# A minibinder against late blight resistance protein homolog R1A-3

The starting design is an 87-residue minibinder that lies against its target mainly through strands 1 and 6, pairing backbone with backbone. The target is late blight resistance protein homolog R1A-3 from Solanaceae, possibly a single domain of it. However plausible they look, all the structures and binding effects here are computed, and none is measured.

Target sequence: MIFSIAGLQSLEYLELRDPDFNHYGEWCLGDITFLKLRELKLVNLGISRWDASEESFPQLETLVIKKPWFLEEIPLSFADIPTLKQIKLIFTPFCRNEYLVASAARIKKEVEENEGRDRIDLIIIEDGLGNIQKL

Starting binder: RPPPPLAVIIYLSKRRGRVRARVIVRRRSSDDDDEEEEKEKEAEFPLGGSALLRFPLAGENIYIIITVSNNGLRLALFSEEEFRRRQ

The two are predicted to dock like this:
């Protein structure tokens, strides 16, 4: 289907929120491409898997993940998104997911190794404590 | 002419086999720096089902399909042009 070529051409900001701490399993993007999306924000979203590739968000600049209860991995293919320059992880003071942090750090390291420069700013915040950690 | 940028915010919740989605779509007016067009719609559908939401914004319709099952979440957003191609 031609859906993989263009999704919503004017969409530059997408935010998904779950105020009730539900578990949704996998976010399956399939062949959907958000051609102009620049910022994606997930807040309290109960996904555990993320079926996405570099073609899902070809112009993405900023990824924000806040309060990720179940998600332990950002697909490594995000390292192939040429415009990605910031990954921000925001945790509660009592819940920190070291697997997700390691996954984001791996993406940052992969980009540096492949391109010879460190273009991704990884920001880790513990909400409610005021702590900011830059890697 | 490229359309003005869109922002979409989706709140998802589920309870007792039902899914509730609240969707906010915003687009800045082309005539004013601080003018925004904002539409909000809600849908409720059974788990395993889908909702189609149509947002009539100035200049075009935006279509959003949300599918939630026991083991997956799918989200498709279409411009008017993309939606017509599927008809």
């Amino acid at each position: 289907m031609i859906f993989s070529i263009a999704g919503l051409q004017s969409l530059e900001y997408l935010e998904l929120r779950d105020p009730d701490f539900n578990h949704y399993g996998e976010w399956c993007l399939g062949d959907i491409t958000f051609l102009k999306l620049r910022e994606l924000k997930l807040v309290n979203l109960g996904i555990s898997r993320w079926d996405a590739s570099e073609e899902s968000f070809p112009q993405l600049e900023t990824l924000v993940i806040k309060k990720p209860w179940f998600l332990e991995e950002i697909p490594l293919s995000f390292a192939d998104i040429p415009t990605l320059k910031q990954i921000k992880l925001i945790f509660t003071p009592f819940c920190r997911n070291e697997y997700l942090v390691a996954s984001a750090a791996r993406i940052k390291k992969e980009v540096e190794e492949n391109e010879g420069r460190d273009r991704i700013d990884l920001i880790i915040i513990e909400d409610g404590l005021g702590n900011i950690q830059k890697l | 002419r490229p359309p003005p940028p869109l922002a979409v915010i989706i709140y998802l919740s589920k309870r007792r086999g039902r899914v509730r989605a609240r969707v906010i779509v915003r687009r800045r007016s082309s005539d004013d720096d601080d003018e925004e067009e904002e539409k909000e719609k809600e849908a409720e559908f059974p788990l395993g089902g889908s909702a189609l939401l149509r947002f009539p914004l100035a200049g075009e319709n935006i279509y959003i399909i949300i599918t939630v099952s026991n083991n997956g979440l799918r989200l498709a957003l279409f411009s008017e042009e993309e939606f017509r191609r599927r008809q």

Binder strand 1 runs along the target from Ser10 to Arg17, and strand 6 pairs with the stretch from target Tyr24 to Cys28. Side chains from these strands rest on target Leu8, Leu11, Leu14, Leu16, Trp27 and Phe34. Each candidate is made by editing the best design so far and is compared with it.

## Along the paired strands

What happens if binder Leu73 goes to Tyr and Arg86 to Leu? Leu73, in strand 6, packs on target Trp27 and makes backbone hydrogen bonds with Glu26 and Cys28. Arg86, in the helix, has no lasting contact.

Result: Predicted affinity decreases sharply. Tyr73 keeps those contacts and adds target Leu16, while Leu86 reaches target Ile5. The contacts do not explain the loss, though the tyrosine hydroxyl may be costly in such greasy surroundings.

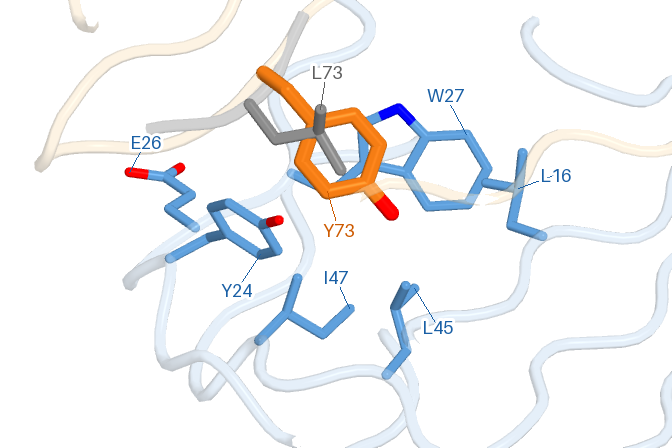
Leu73 to Tyr near target Leu16, Tyr24 and Trp27, with the old side chain gray, the new one orange and target residues blue. The close-ups each come from a single predicted structure, whose polar contacts are dashed; some don't hold up in repeat predictions, and the text doesn't count them.

How does the binder take Leu6 to Tyr, Ile9 to His, Leu12 to Arg and Phe78 to Gln? In strand 1, Leu6 packs on target Leu8, Ser10 and Leu11, Ile9 on Glu15, and Leu12 on Tyr24. Phe78 only grazes target Leu8.

Result: Predicted binding is greatly reduced, and the binder has no reliable placement. Every edit makes a nonpolar side chain more polar, which probably harms packing, but no single one can be blamed.

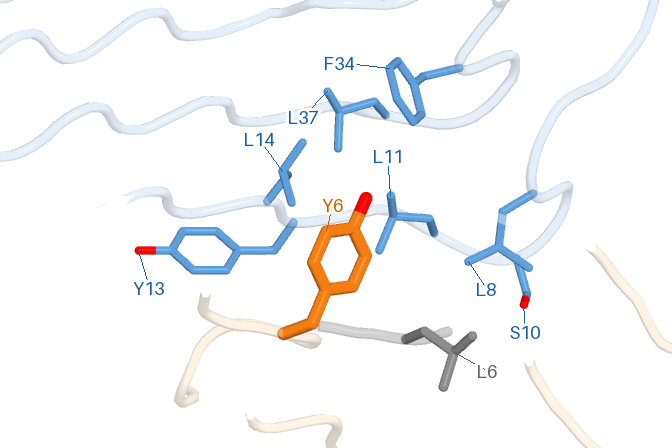
Leu6 to Tyr, overlaid on the earlier pose, near target Leu8, Ser10 and Leu11.

What about Ala7 to Ile, Ile10 to Gln, Leu73 to Asp and Arg86 to Gln? Binder Ala7 rests on target Tyr13, Ile10 on Leu16 and Leu73 on Trp27, while Arg86 has no regular partner.

Result: The edits are predicted to weaken binding severely, leaving the pose uncertain. An amide and a carboxylate would have to give up water to sit against nonpolar target residues, a plausible reason for the loss.

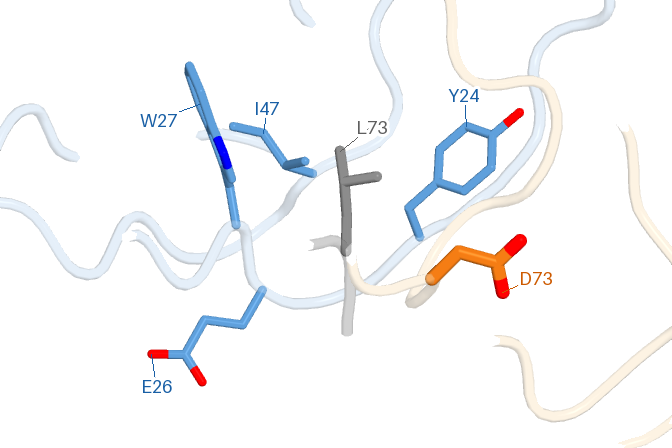
Leu73 to Asp, overlaid on the earlier pose, near target Tyr24, Glu26 and Trp27.

Where do Ile10 to Lys, Glu60 to Asn, Asn71 to His and Arg74 to Asn lead? Binder Ile10 covers target Leu16 and pairs its backbone with Glu15 and Arg17. Loop residue Asn71 pairs with target Glu26, while Glu60 and Arg74 merely brush target Ser10 and Cys28, respectively.

Result: This candidate is predicted to bind far more weakly, with no trustworthy pose. Lys10 is a natural suspect, since it would bring a charge to a leucine, close to the positive target Arg17.

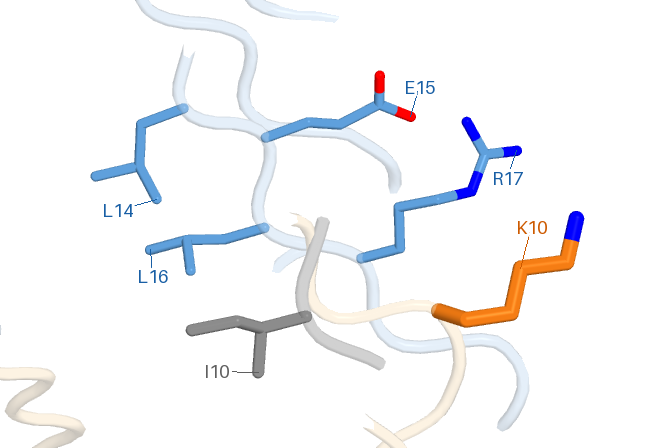
Ile10 to Lys, overlaid on the earlier pose, near target Glu15, Leu16 and Arg17.

## Around target Leu8 and Ser10

What follows from Ile9 to Lys with Leu77 to Phe? Binder Ile9 lies against target Glu15, and Leu77 fills a patch formed by target Leu8, Leu11 and Phe34.

Result: Predicted affinity decreases steeply. Lys9 packs on target Glu15 and Arg17 without forming a salt bridge. Phe77 extends to target Leu14, which binder Leu75 no longer contacts, so the ring may be crowding its neighbour.

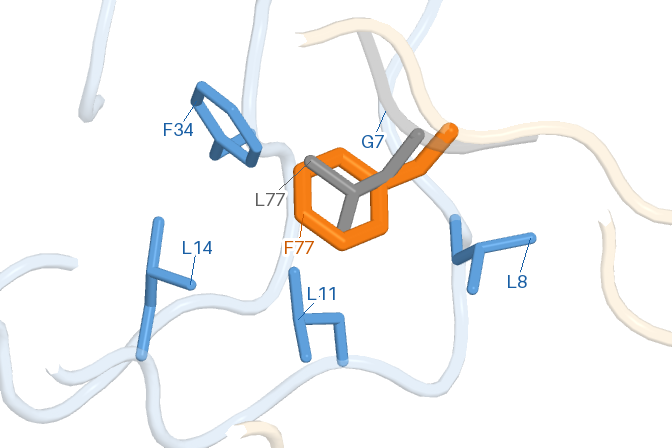
Leu77 to Phe among target Leu8, Leu11, Leu14 and Phe34.

How do Pro3 to His, Leu6 to Gln, Tyr11 to Asn and Arg74 to Phe fare? Binder Pro3 touches target Ser10, and Leu6 packs on Leu8, Ser10 and Leu11 while pairing with the target backbone. Tyr11 lies on target Arg17, and Arg74 skims Cys28.

Result: The set is predicted to destabilize the complex. Asn11 stays on target Arg17 and Phe74 packs on Cys28, but His3 loses its contact. Gln6 hydrogen bonds to target Ser10 yet gives up Leu8 and part of the backbone pairing, probably a poor exchange.

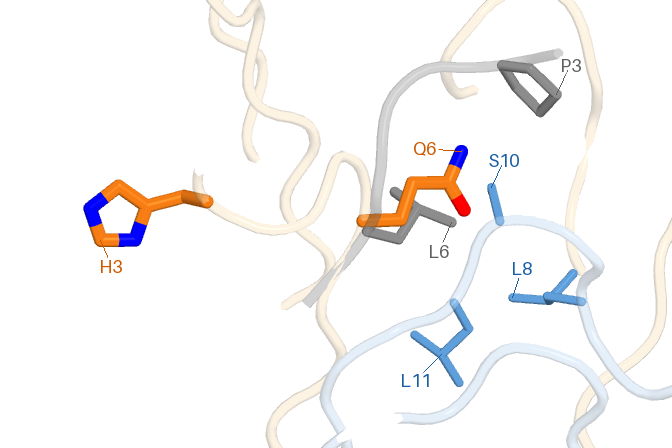
Leu6 to Gln and Pro3 to His near target Leu8, Ser10 and Leu11.

What do Pro3 to Leu and Ser79 to Gly do? Both are in binder loops, with Pro3 against target Ser10 and Ser79 barely reaching Gly7 and Leu8.

Result: Predicted binding is improved, and this becomes the best design so far, with both edits carried forward. Leu3 and Gly79 hardly touch the target, so their own contacts offer no explanation. Looser loops may let the strands settle, as nearby binder Leu77 now makes backbone hydrogen bonds with target Gly7 and Leu8.

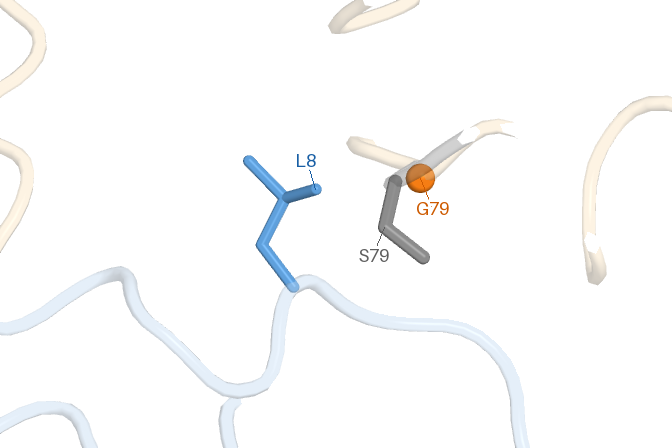
Ser79 to Gly beside target Leu8.

What comes of Ile9 to Val, Asn71 to Gln, Leu73 to His and Leu77 to Met? Binder Ile9 touches target Glu15, Asn71 and Leu73 pair with the target backbone around Glu26, and Leu77 packs on Leu8 and Phe34.

Result: Predicted affinity decreases by a wide margin. Val9 keeps its contact and His73 packs on target Tyr24 and Trp27, but positions 71, 73 and 77 lose their backbone hydrogen bonds. Met77 also trades target Phe34 for Leu11 and Leu14. The loosened pairing of strand 6 is a likely cause.

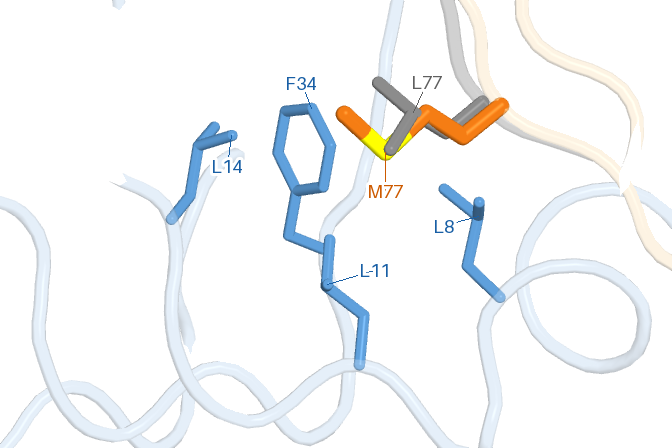
Leu77 to Met among target Leu8, Leu11, Leu14 and Phe34.

## The faces of strands 1 and 6

How does Ile9 to Leu work alongside Phe78 to Glu? Binder Ile9 packs on target Glu15, and Phe78 now rests on target Ala6 and Ile32.

Result: The candidate is predicted to bind much more weakly. Leu9 adds target Tyr13, whereas Glu78 leaves its nonpolar partners and only grazes target Ser4, Gly7 and Leu8. Losing the ring may matter, as may leucine's lower preference for strands.

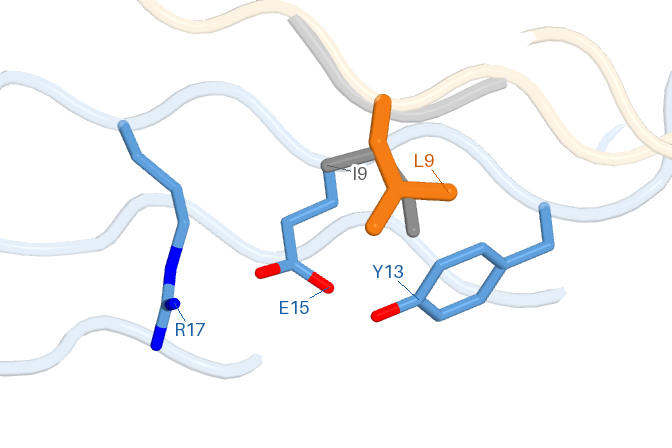
Ile9 to Leu beside target Tyr13, Glu15 and Arg17.

What is the effect of Leu12 to Tyr, Ser13 to Leu, Arg74 to Ile and Leu77 to Ile? Binder Leu12 packs on target Tyr24, Ser13 on Asp20, Arg74 on Cys28, and Leu77 on Leu8 and Phe34.

Result: These edits are predicted to destabilize the complex severely, and no dependable pose emerges. Larger side chains at 12 and 13 might crowd the target loop, but there are no contacts to confirm it.

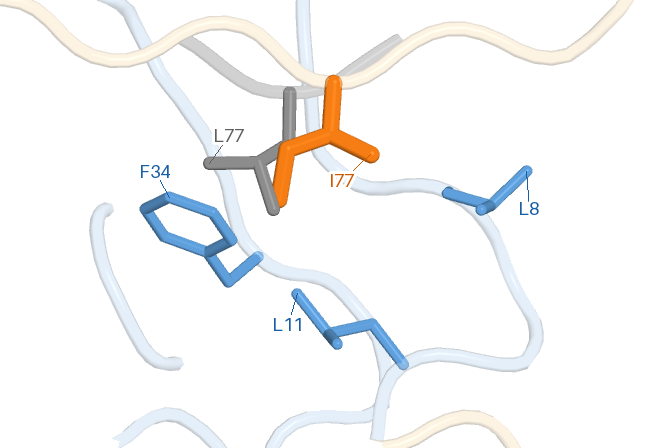
Leu77 to Ile near target Leu8, Leu11 and Phe34.

What if Ile9 goes to Arg, Ile10 to Asp, Ser13 to Asp and Leu75 to Asn? Binder Ile9 and Ser13 meet target Glu15 and Asp20, respectively. Ile10 and Leu75 share target Leu16, and Leu75 also covers Leu14.

Result: Predicted binding is drastically reduced, and the binder's position is unresolved. Target Leu16 would lose both nonpolar partners, and Asp13 could repel target Asp20. Every candidate that has made position 10 polar has lost its pose, though always with other edits present.

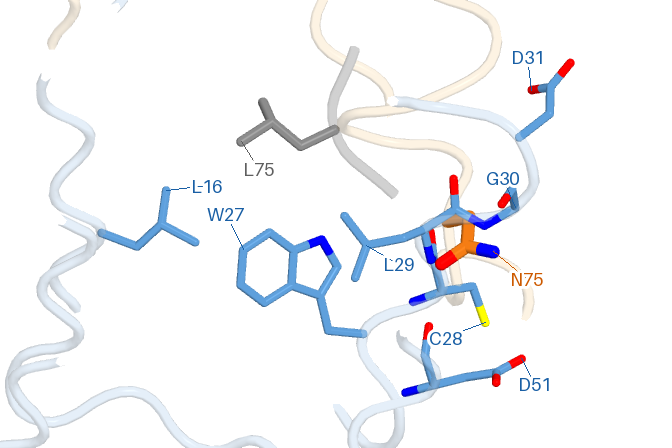
Leu75 to Asn, overlaid on the earlier pose, near target Leu16, Trp27 and Cys28.

How about Arg74 to Leu with Leu75 to Met? In strand 6, binder Arg74 lies on target Cys28 and Leu75 on target Leu14 and Leu16.

Result: The pair is predicted to weaken binding. Leu74 scarcely reaches target Cys28, and Met75 keeps Leu16 but swaps Leu14 for Trp27. Flexible methionine may fill this space less snugly than leucine.

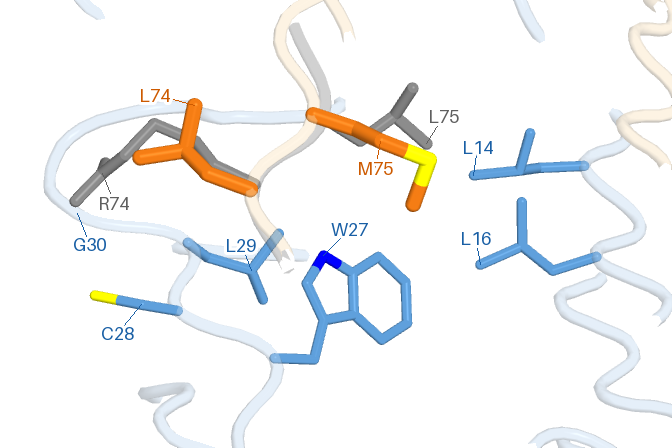
Leu75 to Met and Arg74 to Leu near target Leu14, Leu16, Trp27 and Cys28.

What do Leu73 to Phe and Glu82 to Val bring? Binder Leu73 packs on target Trp27, and Glu82, in the helix, on target Ala6.

Result: Predicted binding is essentially unchanged, so neither edit is kept. Phe73 retains the backbone pairing and spreads over target Leu16, Tyr24, Trp27, Leu45 and Ile47. Val82 makes only glancing contact, and binder Leu77 stops packing on target Leu8, so gains and losses may cancel. The contrast with Tyr73 hints that the hydroxyl is unwelcome, although the accompanying edits differ.

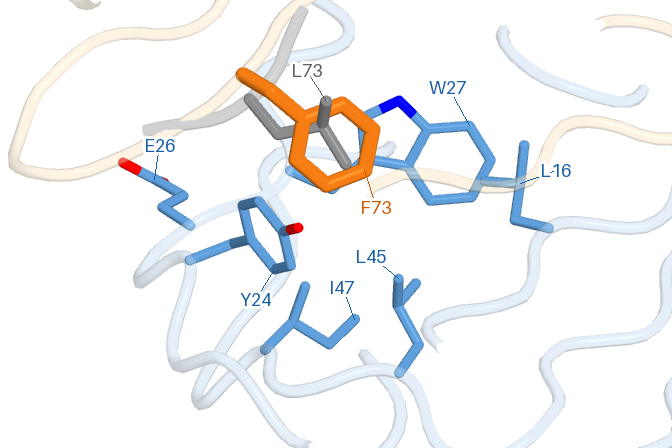
Leu73 to Phe among target Leu16, Tyr24, Trp27, Leu45 and Ile47.

## Target Arg17 and the nonpolar patches

How does the complex respond to Tyr11 to Phe, Ile62 to Val, Leu77 to Val and Arg85 to Tyr? Binder Tyr11 lies on target Arg17, Ile62 and Leu77 share target Leu8, and Leu77 also meets Phe34. Arg85 just brushes target Ser4.

Result: Predicted affinity increases, and all four edits carry forward into the new best design so far. Phe11 and Val62 keep their partners, while Tyr85 has no persistent contact. Val77 packs on target Leu8, Leu11 and Phe34, and binder Leu75 now reaches Phe34 too. Compact, strand-favoring valines may allow a closer fit, but no edit is tested alone.

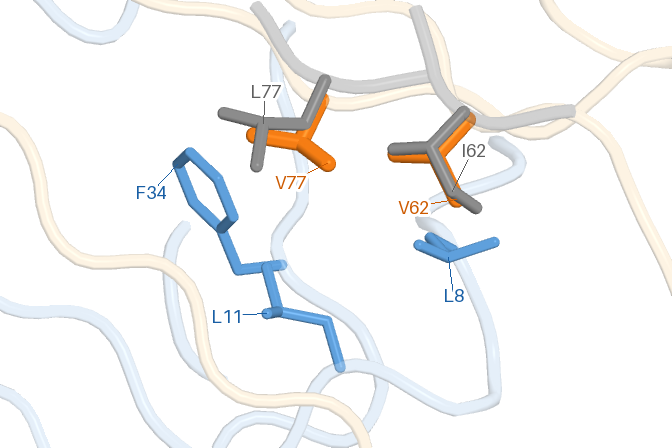
Leu77 to Val and Ile62 to Val against target Leu8, Leu11 and Phe34.

What happens with Arg15 to Leu, Val62 to Pro, Leu73 to Lys and Arg74 to Met? Binder Arg15 grazes target Asp20, Val62 packs on Leu8, Leu73 on Trp27 and Arg74 on Cys28.

Result: Predicted binding is heavily reduced, and the pose shifts. Leu15 and Pro62 make no lasting contact, Lys73 moves to target His23, and Met74 skims target Pro19. Proline lacks the backbone NH used in strand pairing, and lysine suits a nonpolar site poorly, so either could dislodge the binder.

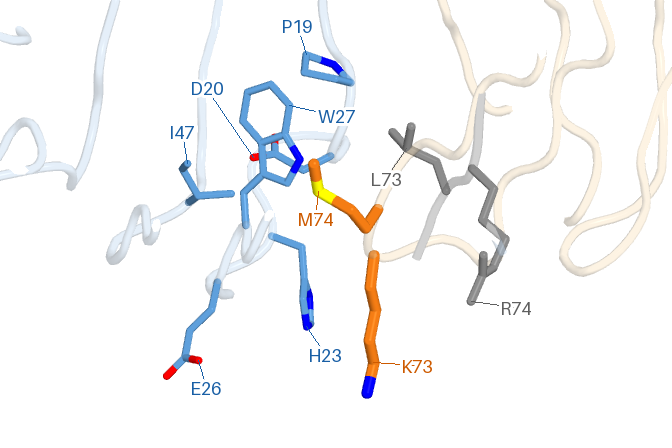
Leu73 to Lys and Arg74 to Met, with the old binder overlaid on the new pose, near target Pro19, His23 and Trp27.

What about Pro4 to Tyr with Phe11 to Leu? Binder Pro4, in a loop, lightly touches target Ser10, and Phe11 lies on target Arg17.

Result: This candidate is predicted to bind more weakly. Both new residues keep the same partners, but binder Arg86 loses a salt bridge with target Asp31. An aromatic ring may also suit the flat, charged end of target Arg17 better than leucine does.

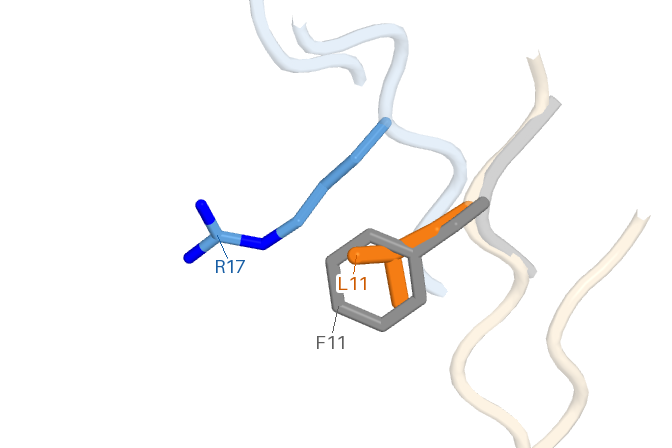
Phe11 to Leu beside target Arg17.

## The whole interface

The best design overall carries Pro3 to Leu, Tyr11 to Phe, Ile62 to Val, Leu77 to Val, Ser79 to Gly and Arg85 to Tyr. It is predicted to bind more tightly than the start, with a confidently modelled interface.

Final binder: RPLPPLAVIIFLSKRRGRVRARVIVRRRSSDDDDEEEEKEKEAEFPLGGSALLRFPLAGENVYIIITVSNNGLRLAVFGEEEFRYRQ

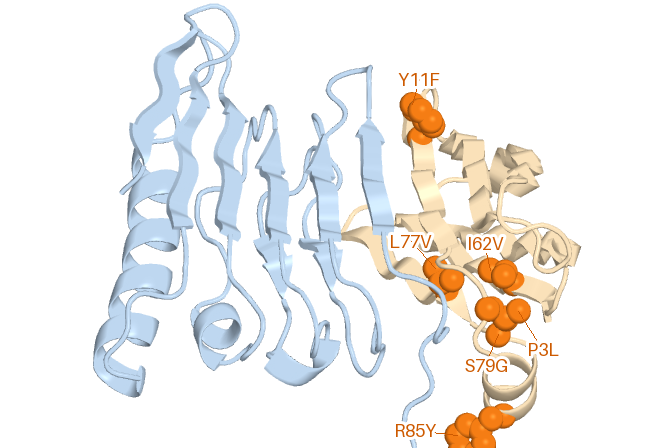
The final complex, with the target pale blue, the binder pale orange and side chains that differ from the start as orange spheres.

The predictions favor a binder that keeps strands 1 and 6 paired with the target backbone and covers the neighbouring surface with nonpolar side chains. That means binder Leu6 on target Leu8 and Leu11, Ile10 and Leu75 on target Leu16, Leu12 on target Tyr24, and leucine or perhaps phenylalanine at 73 on target Trp27. They also favor valines at 62 and 77 around target Leu8, an aromatic ring at 11 on target Arg17, and keeping Ile9, Arg74 and Phe78.

Since the edits come in groups, these preferences are inferences. The predictions argue against polar or charged side chains at binder positions 6, 10, 73 and 75, proline within a strand, and added bulk that gains contacts at a neighbour's expense.